The site on this antibiotic biosynthesis monooxygenase from Devosia sp. is made largely of loops and the two ends of the chain. A binder has to cover scattered hydrophobic side chains while accommodating the exposed backbone and charged groups between them. All structures and binding outcomes described here come from prediction, and none has been measured.

Target sequence: MSLEPVTIIARIAPKAGRTSQLREVLVAMVAPTNREAGCVVYNLHEHPGEDGPTYSFYEVWLSQAALDEHMKTAHVQGFIDRLEELVEGEIEIERIRLLNDN

Starting binder, an 86-residue minibinder: SDEELEEFLHVMAQKLKQEVARPNGPKRILEKYGLTEESLEELEEFLEEAKEIAEELGNEQMESNVKAIEMIVAALKEYIEEERRR

The two are predicted to dock like this:
């Protein structure tokens, strides 16, 4: 099984006072990520909450190698460089599998 | 025309990406489109020509779509080879 798509949900919470800056950085990653050959789905979501919104990405990649290449891109590395400034705690990543067999 | 090629690659890449990401993706693609090892080799030759055109045009989106289709074709060929070894 050489090509195994990878599906993840990444959850990101902004530091207090940094919500709009985080949102801008996350939005800026969407277009260049969708241009990556290995990207199948890259959807950004805003989640309302008592302490302000949080964010998530629903992502589908053609393979683990495609996801690894994504992590090396300038747009992702630029976000990683600002994690301590913008993000509360760590990014929570959950690997999931599509069960629909239509 | 170059415009027709660009749209064809875009549509093909999107359709193949969505299908390969589903359960049993390679098998579903092969059955839906009736693809064989020979037809995949013909598609690879087409993609080589499409890649040259995309590079001449400087069209990064076309290049990305060609690369995506190439990755999926390689996986389909590997799936066929694995099925033959069974």
């Amino acid at each position: 099984m050489s090509l195994e798509p990878v599906t993840i949900i990444a959850r990101i919470a902004p530091k207090a006072g940094r919500t709009s800056q985080l949102r801008e950085v996350l939005v800026a990653m969407v277009a260049p990520t969708n241009r990556e050959a290995g990207c199948v789905v890259y959807n950004l979501h805003e989640h309302p909450g008592e302490d302000g919104p949080t964010y998530s990405f629903y992502e589908v990649w053609l393979s683990q190698a495609a996801l690894d290449e994504h992590m090396k891109t300038a747009h992702v590395q630029g976000f990683i460089d600002r994690l301590e400034e913008l993000v509360e705690g760590e990014i929570e990543i959950e690997r999931i599998r599509l069960l629909n067999d239509n | 025309s170059d415009e027709e090629l660009e749209e064809f690659l875009h549509v093909m890449a999107q359709k193949l990406k969505q299908e390969v990401a589903r359960p049993n993706g390679p098998k579903r693609i092969l059955e839906k489109y009736g693809l064989t090892e020979e037809s995949l080799e013909e598609l690879e030759e087409f993609l080589e020509e499409a890649k040259e055109i995309a590079e001449e045009l400087g069209n990064e989106q076309m290049e990305s779509n060609v690369k995506a289709i190439e990755m999926i074709v390689a996986a389909l060929k590997e799936y066929i080879e694995e099925e033959r070894r069974r």

The starting binder meets the target mainly through helices 1 and 4, with further contacts from helix 2 and the loop before it. Each variant is made from, and compared with, the parent sequence, meaning the best design so far. Residues belong to the binder unless marked as the target's.

## Variant 1: S64T and I72M

Both mutations lie in helix 4, where S64 hydrogen-bonds to the backbone of target R35 and A37, and I72 rests against target L62. The variant underperforms in silico. T64 keeps the R35 bond but only packs against target E36 and A37, while M72 still meets target L62. The lost hydrogen bond may contribute, although the mutations cannot be separated.

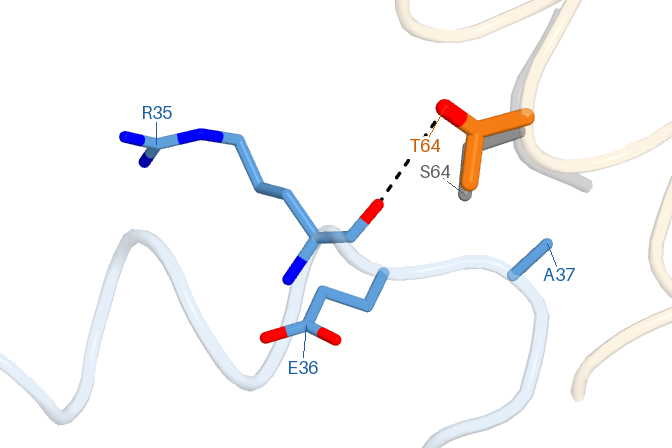
S64T beside target R35, E36 and A37, with the old side chain gray, the new one orange and target residues blue. Dashes in these pictures mark polar contacts in a single prediction; the description keeps to bonds found in a majority of the models.

## Variant 2: E78R and E82R

In helix 4, E78 lies against target S2, and E82 has no stable target contact. Computed binding goes down. R78 shifts to target M1 and bonds to its backbone, R82 stays unengaged, and V20 loses target L3. A bond to a probably mobile chain end may be poor compensation for hydrophobic packing.

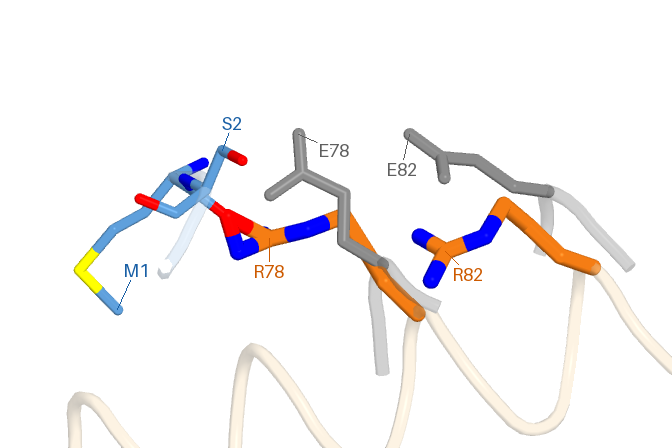
E78R and E82R with target M1 and S2.

## Variant 3: V20E and S64A

V20 in helix 1 contacts target L3, while S64 bonds to the backbone of target R35 and A37. The pair comes out behind in the prediction. E20 sits against target L3 and L62, and A64 merely touches target A37. Placing a carboxylate between leucines and removing a hydrogen-bonding hydroxyl are both plausible costs.

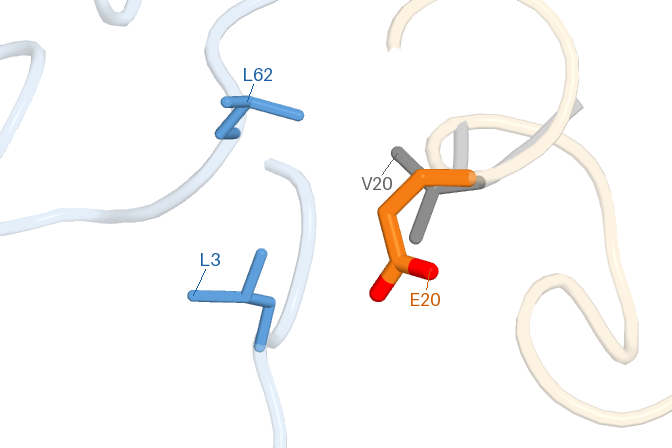
V20E with target L3 and L62.

## Variant 4: K17Y and Q18K

K17 in helix 1 hydrogen-bonds to the backbone of target A37 and C39 and lies along target C39 and V40. Its neighbor Q18 grazes target V40 and V41. Computed binding drops sharply, and no reliable complex is predicted. Tyrosine probably cannot reproduce the way a lysine ammonium group engages several carbonyls, though Q18K may share responsibility.

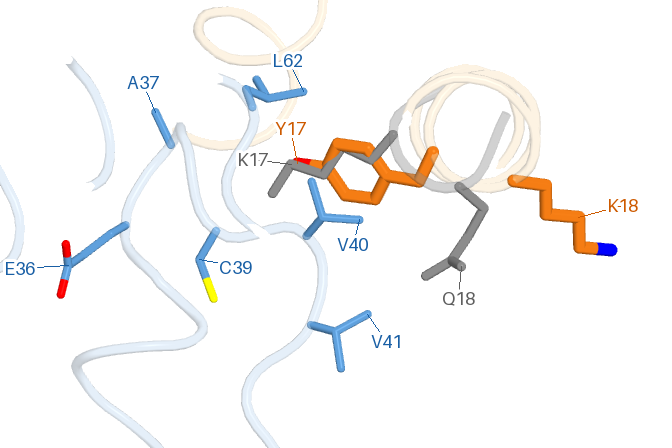
K17Y and Q18K near target A37, C39, V40 and V41.

## Variant 5: V20I and A75S

V20 in helix 1 and A75 in helix 4 both contact target L3. This variant outperforms in silico and becomes the parent sequence. I20 only brushes target P5 and L62, and S75 hardly reaches target L3. Elsewhere, R22 gains a backbone bond to target D101, P23 packs against that residue, and M71 reaches target G38. The benefit may come from a small repositioning of the binder.

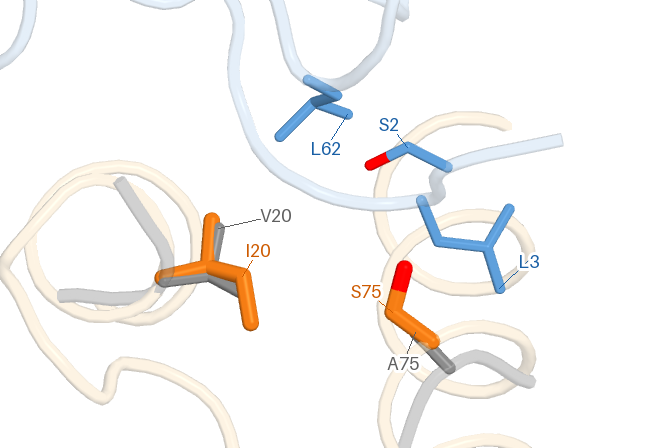
V20I and A75S with target S2, L3 and L62.

## Variant 6: A74I and S75V

A74 and S75, neighbors in helix 4, each touch target L3 lightly. The variant falls far behind in the prediction. V75 packs against target L3, but I74 finds no lasting contact. The contacts do not explain so large a loss, although adjacent β-branched residues may strain the helix.

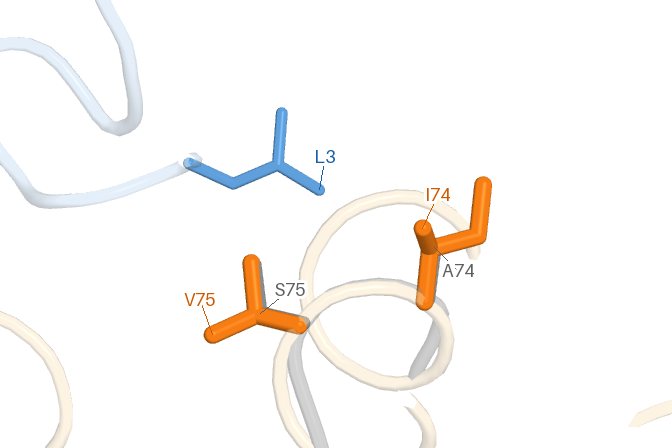
A74I and S75V beside target L3.

## Variant 7: R22G and S64T

Loop residue R22 bonds to the backbone of target D101, and S64 to that of target R35 and A37. Computed binding declines. G22 only skims target L98 and N100, T64 touches target A37 without hydrogen bonding, and the salt bridge from R28 to target D101 disappears. Polar contacts are lost at separate parts of the site, and either loss could matter.

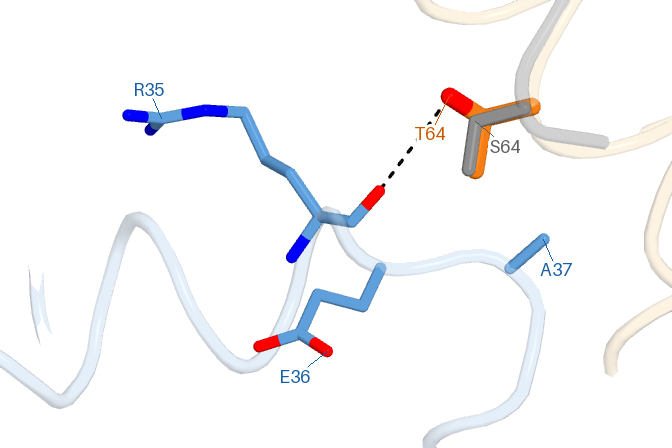
S64T with target R35, E36 and A37.

## Variant 8: A21E

A21, at the end of helix 1, lightly touches target P5, V40, V60 and L98. The mutation underperforms in silico by a wide margin. E21 presses against target V40, while K17 loses its packing on target C39, and R22 and P23 lose contacts with target D101. This hydrophobic recess appears too tight or too nonpolar for glutamate.

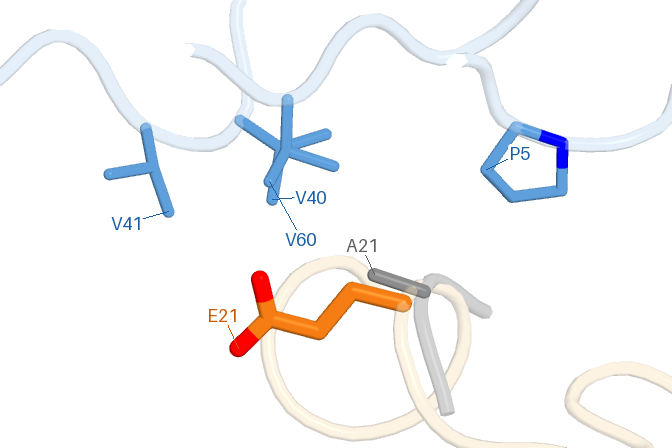
A21E among target P5, V40, V41 and V60.

## Variant 9: K17E and I72F

K17 bonds to the backbone of target A37 and C39, and I72 contacts target L62. Computed binding falls steeply, leaving no dependable binding geometry. Glutamate cannot donate hydrogen bonds to carbonyl oxygens and would likely repel them, but the bulkier F72 could also contribute.

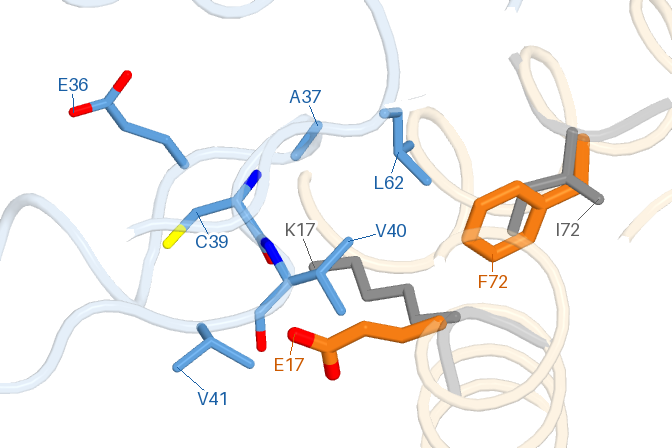
K17E and I72F laid onto the parent's pose, near target A37, C39, V40 and L62.

## Variant 10: R28K and E82F

R28 in helix 2 forms a salt bridge with target D101, while E82 makes no persistent target contact. The variant comes out ahead in the prediction, and both mutations are carried forward. K28 preserves the bridge, and F82 stays off the target. R22 moves its backbone bond from target D101 to N100 and gains target L98. The target's tail may fit better this way, but neither mutation can be credited alone.

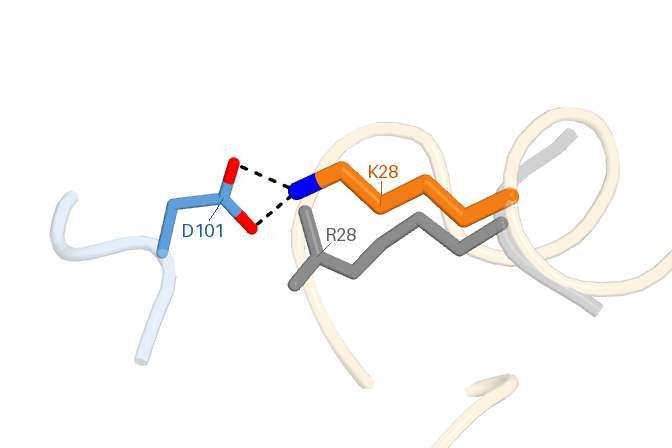
R28K with target D101.

## Variant 11: K17I and A74G

K17 holds the backbone of target A37 and C39, and A74 grazes target L3. The variant underperforms severely in silico, with no trustworthy placement on the target. Isoleucine offers hydrophobic surface but no side-chain donor, so the lost hydrogen bonds are a likely cause. Glycine may also weaken helix 4.

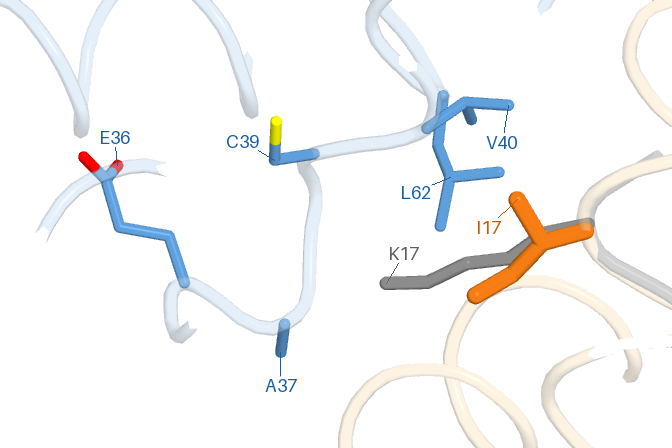
K17I laid onto the parent's pose, near target A37, C39, V40 and L62.

## Variant 12: P26R

P26, early in helix 2, has no regular contact with the target. Computed binding goes up, and the variant becomes the parent sequence. R26 packs against target E4 and forms a salt bridge with it. In addition, I20 settles on target P5, M71 reaches target A66, and S75 bonds to the backbone of target L3. The new charge pair plausibly steadies the target's N-terminal segment against the binder.

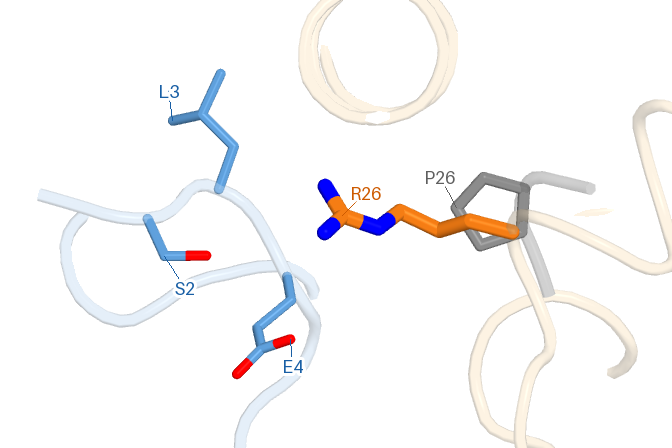
P26R with target S2, L3 and E4.

## Variant 13: K28M and I72L

K28 pairs with target D101, and I72 lies against target L62. The variant comes out behind in the prediction. L72 keeps its contact, but M28 disengages and R22 loses its bond to target N100. Removal of the positive charge is the more evident explanation, though the altered shape at position 72 may also count.

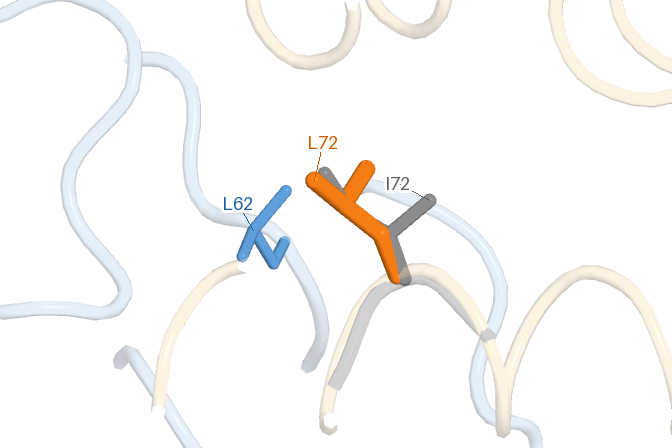
I72L beside target L62.

## Variant 14: I20V and R26I

I20 contacts target P5, and R26 forms the salt bridge with target E4. Computed binding goes down substantially. V20 moves to target L62, and I26 has no steady partner. R22 gives up a salt bridge with target D101 for contacts with target N102, and P23 loses target L99. The loss may reflect a looser hold on both ends of the target chain.

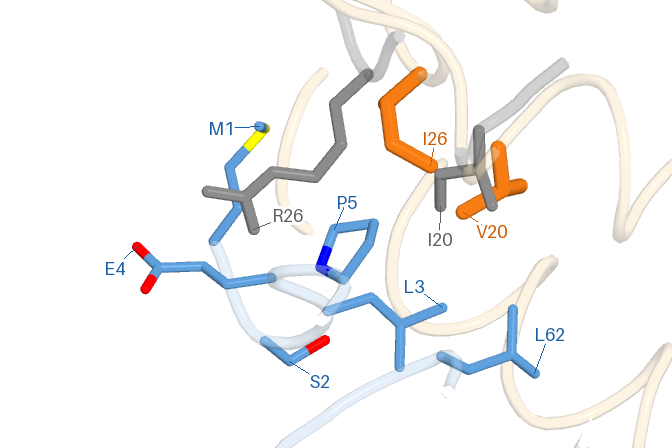
I20V and R26I near target L3, E4, P5 and L62.

## Variant 15: E55K

E55 in helix 3 makes no stable contact with the target. Computed binding is essentially unchanged, and the parent sequence is retained. K55 is equally unengaged, which suggests that charge matters little this far from the interface.

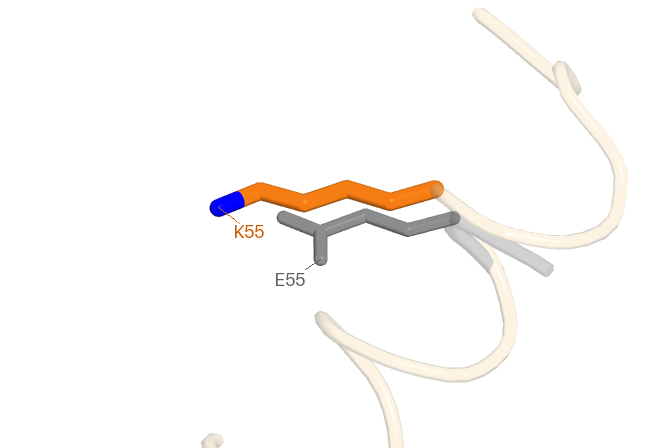
E55K, with no target residue close enough to be drawn.

## Variant 16: S64D

In the current parent sequence, S64 hydrogen-bonds to the backbone of target R35. The mutation underperforms in silico. D64 makes only glancing contact with target R35 and A37. Aspartate cannot donate to a backbone carbonyl as serine can, and its charge may be unwelcome near target E36.

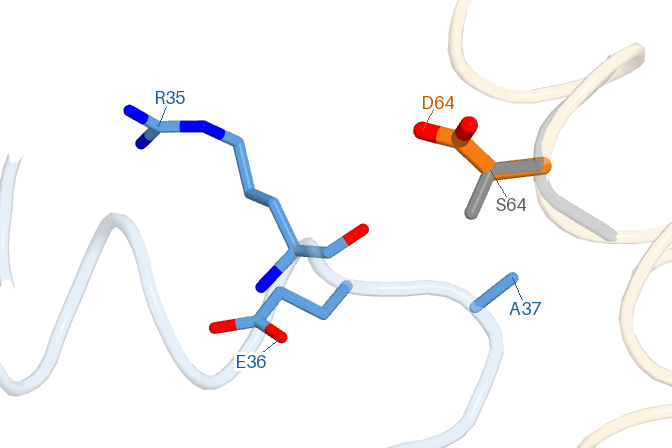
S64D with target R35, E36 and A37.

## Variant 17: S64D and S75P

S64 bonds to the backbone of target R35, while S75 both packs against target L3 and bonds to its backbone. The pair comes out far behind in the prediction. D64 again makes little contact, and P75 keeps only the packing. I20 loses target P5, R26 loses its packing on target E4, and R22 loses its bridge to target D101. Since S64D alone costs less, proline probably adds damage by removing the hydroxyl and distorting helix 4.

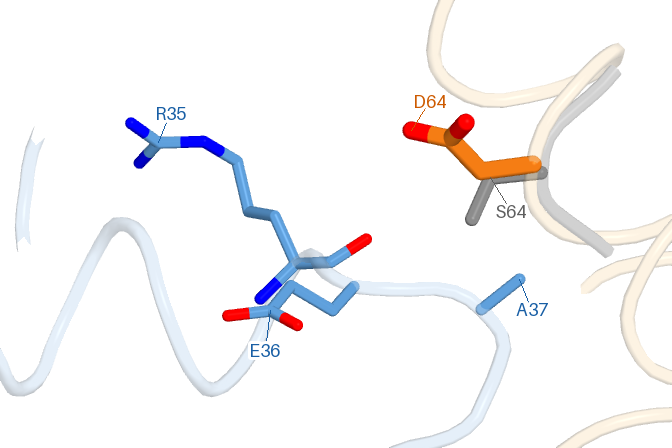
S64D near target R35, E36 and A37.

## Variant 18: I72F

I72 in helix 4 rests on target L62. Computed binding drops markedly. F72 scarcely touches that leucine, and R22 loses its bond to target N100 and its salt bridge with target D101. The ring seems to fit poorly and shift the binder. This mutation could therefore account for much of the loss in variant 9.

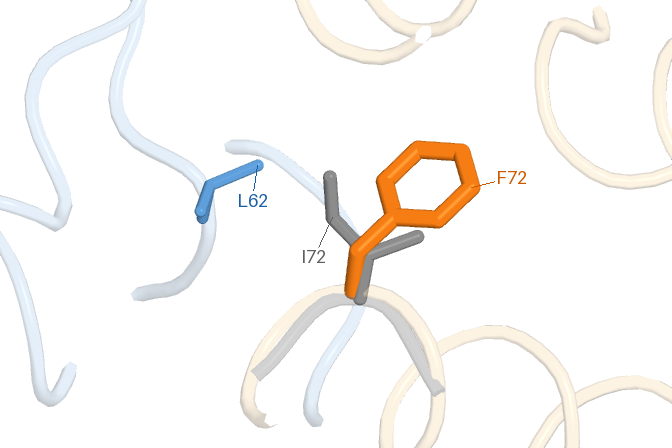
I72F beside target L62.

## Variant 19: K17N and A21Q

K17 bonds to the backbone of target A37 and C39 and lies against target C39, V40 and L62. A21 lightly touches target V40, V60 and L98. The variant underperforms heavily in silico and yields no credible complex. Asparagine is probably too short to replace lysine, while glutamine may crowd the recess as glutamate appeared to.

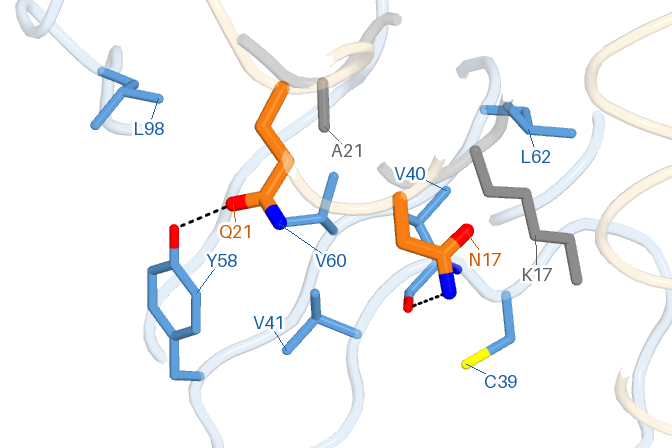
K17N and A21Q near target C39, V40, V60, L62 and L98.

## The resulting design

The best design is variant 12, which carries V20I, P26R, R28K, A75S and E82F. It comes out far ahead of the starting binder in the prediction, and its interface is modelled with confidence.

Final sequence: SDEELEEFLHVMAQKLKQEIARPNGRKKILEKYGLTEESLEELEEFLEEAKEIAEELGNEQMESNVKAIEMIVASLKEYIEFERRR

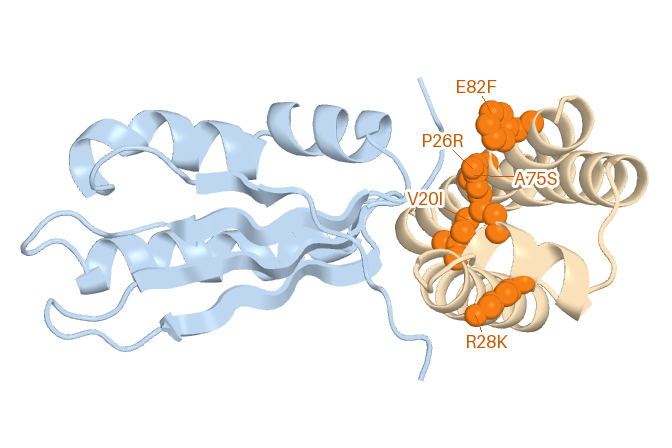
The final complex, with the target pale blue, the binder pale orange and side chains that differ from the start as orange spheres.

## What the target asks of a binder

The predictions favor hydrogen-bond donors aimed at the target's exposed backbone: K17 for target A37 and C39, S64 for target R35, and S75 for target L3. Every variant replacing K17 loses a reliable predicted complex, although each also carries a second mutation. They also favor positive side chains at the target's acidic ends, with R26 facing target E4, and R22 and K28 facing target D101. The benefit of R26 is the only one isolated by a single mutation.

The preferred hydrophobic contacts are modest in size: I20 on target P5, I72 on target L62, and a small A21 facing target V40, V60 and L98. P23 against the target's C-terminal tail, K67, A68 and M71 around target A37, and E78 beside target S2 and L3 complete the interface, though only E78 among these is varied.

The predictions disfavor long polar residues at 21, aspartate at 64, phenylalanine at 72, proline at 75 and paired β-branched residues at 74 and 75. Variants that remove the positive charge at 22, 26 or 28 also fall behind, always alongside another mutation, whereas a charge reversal at the distant position 55 makes little computed difference.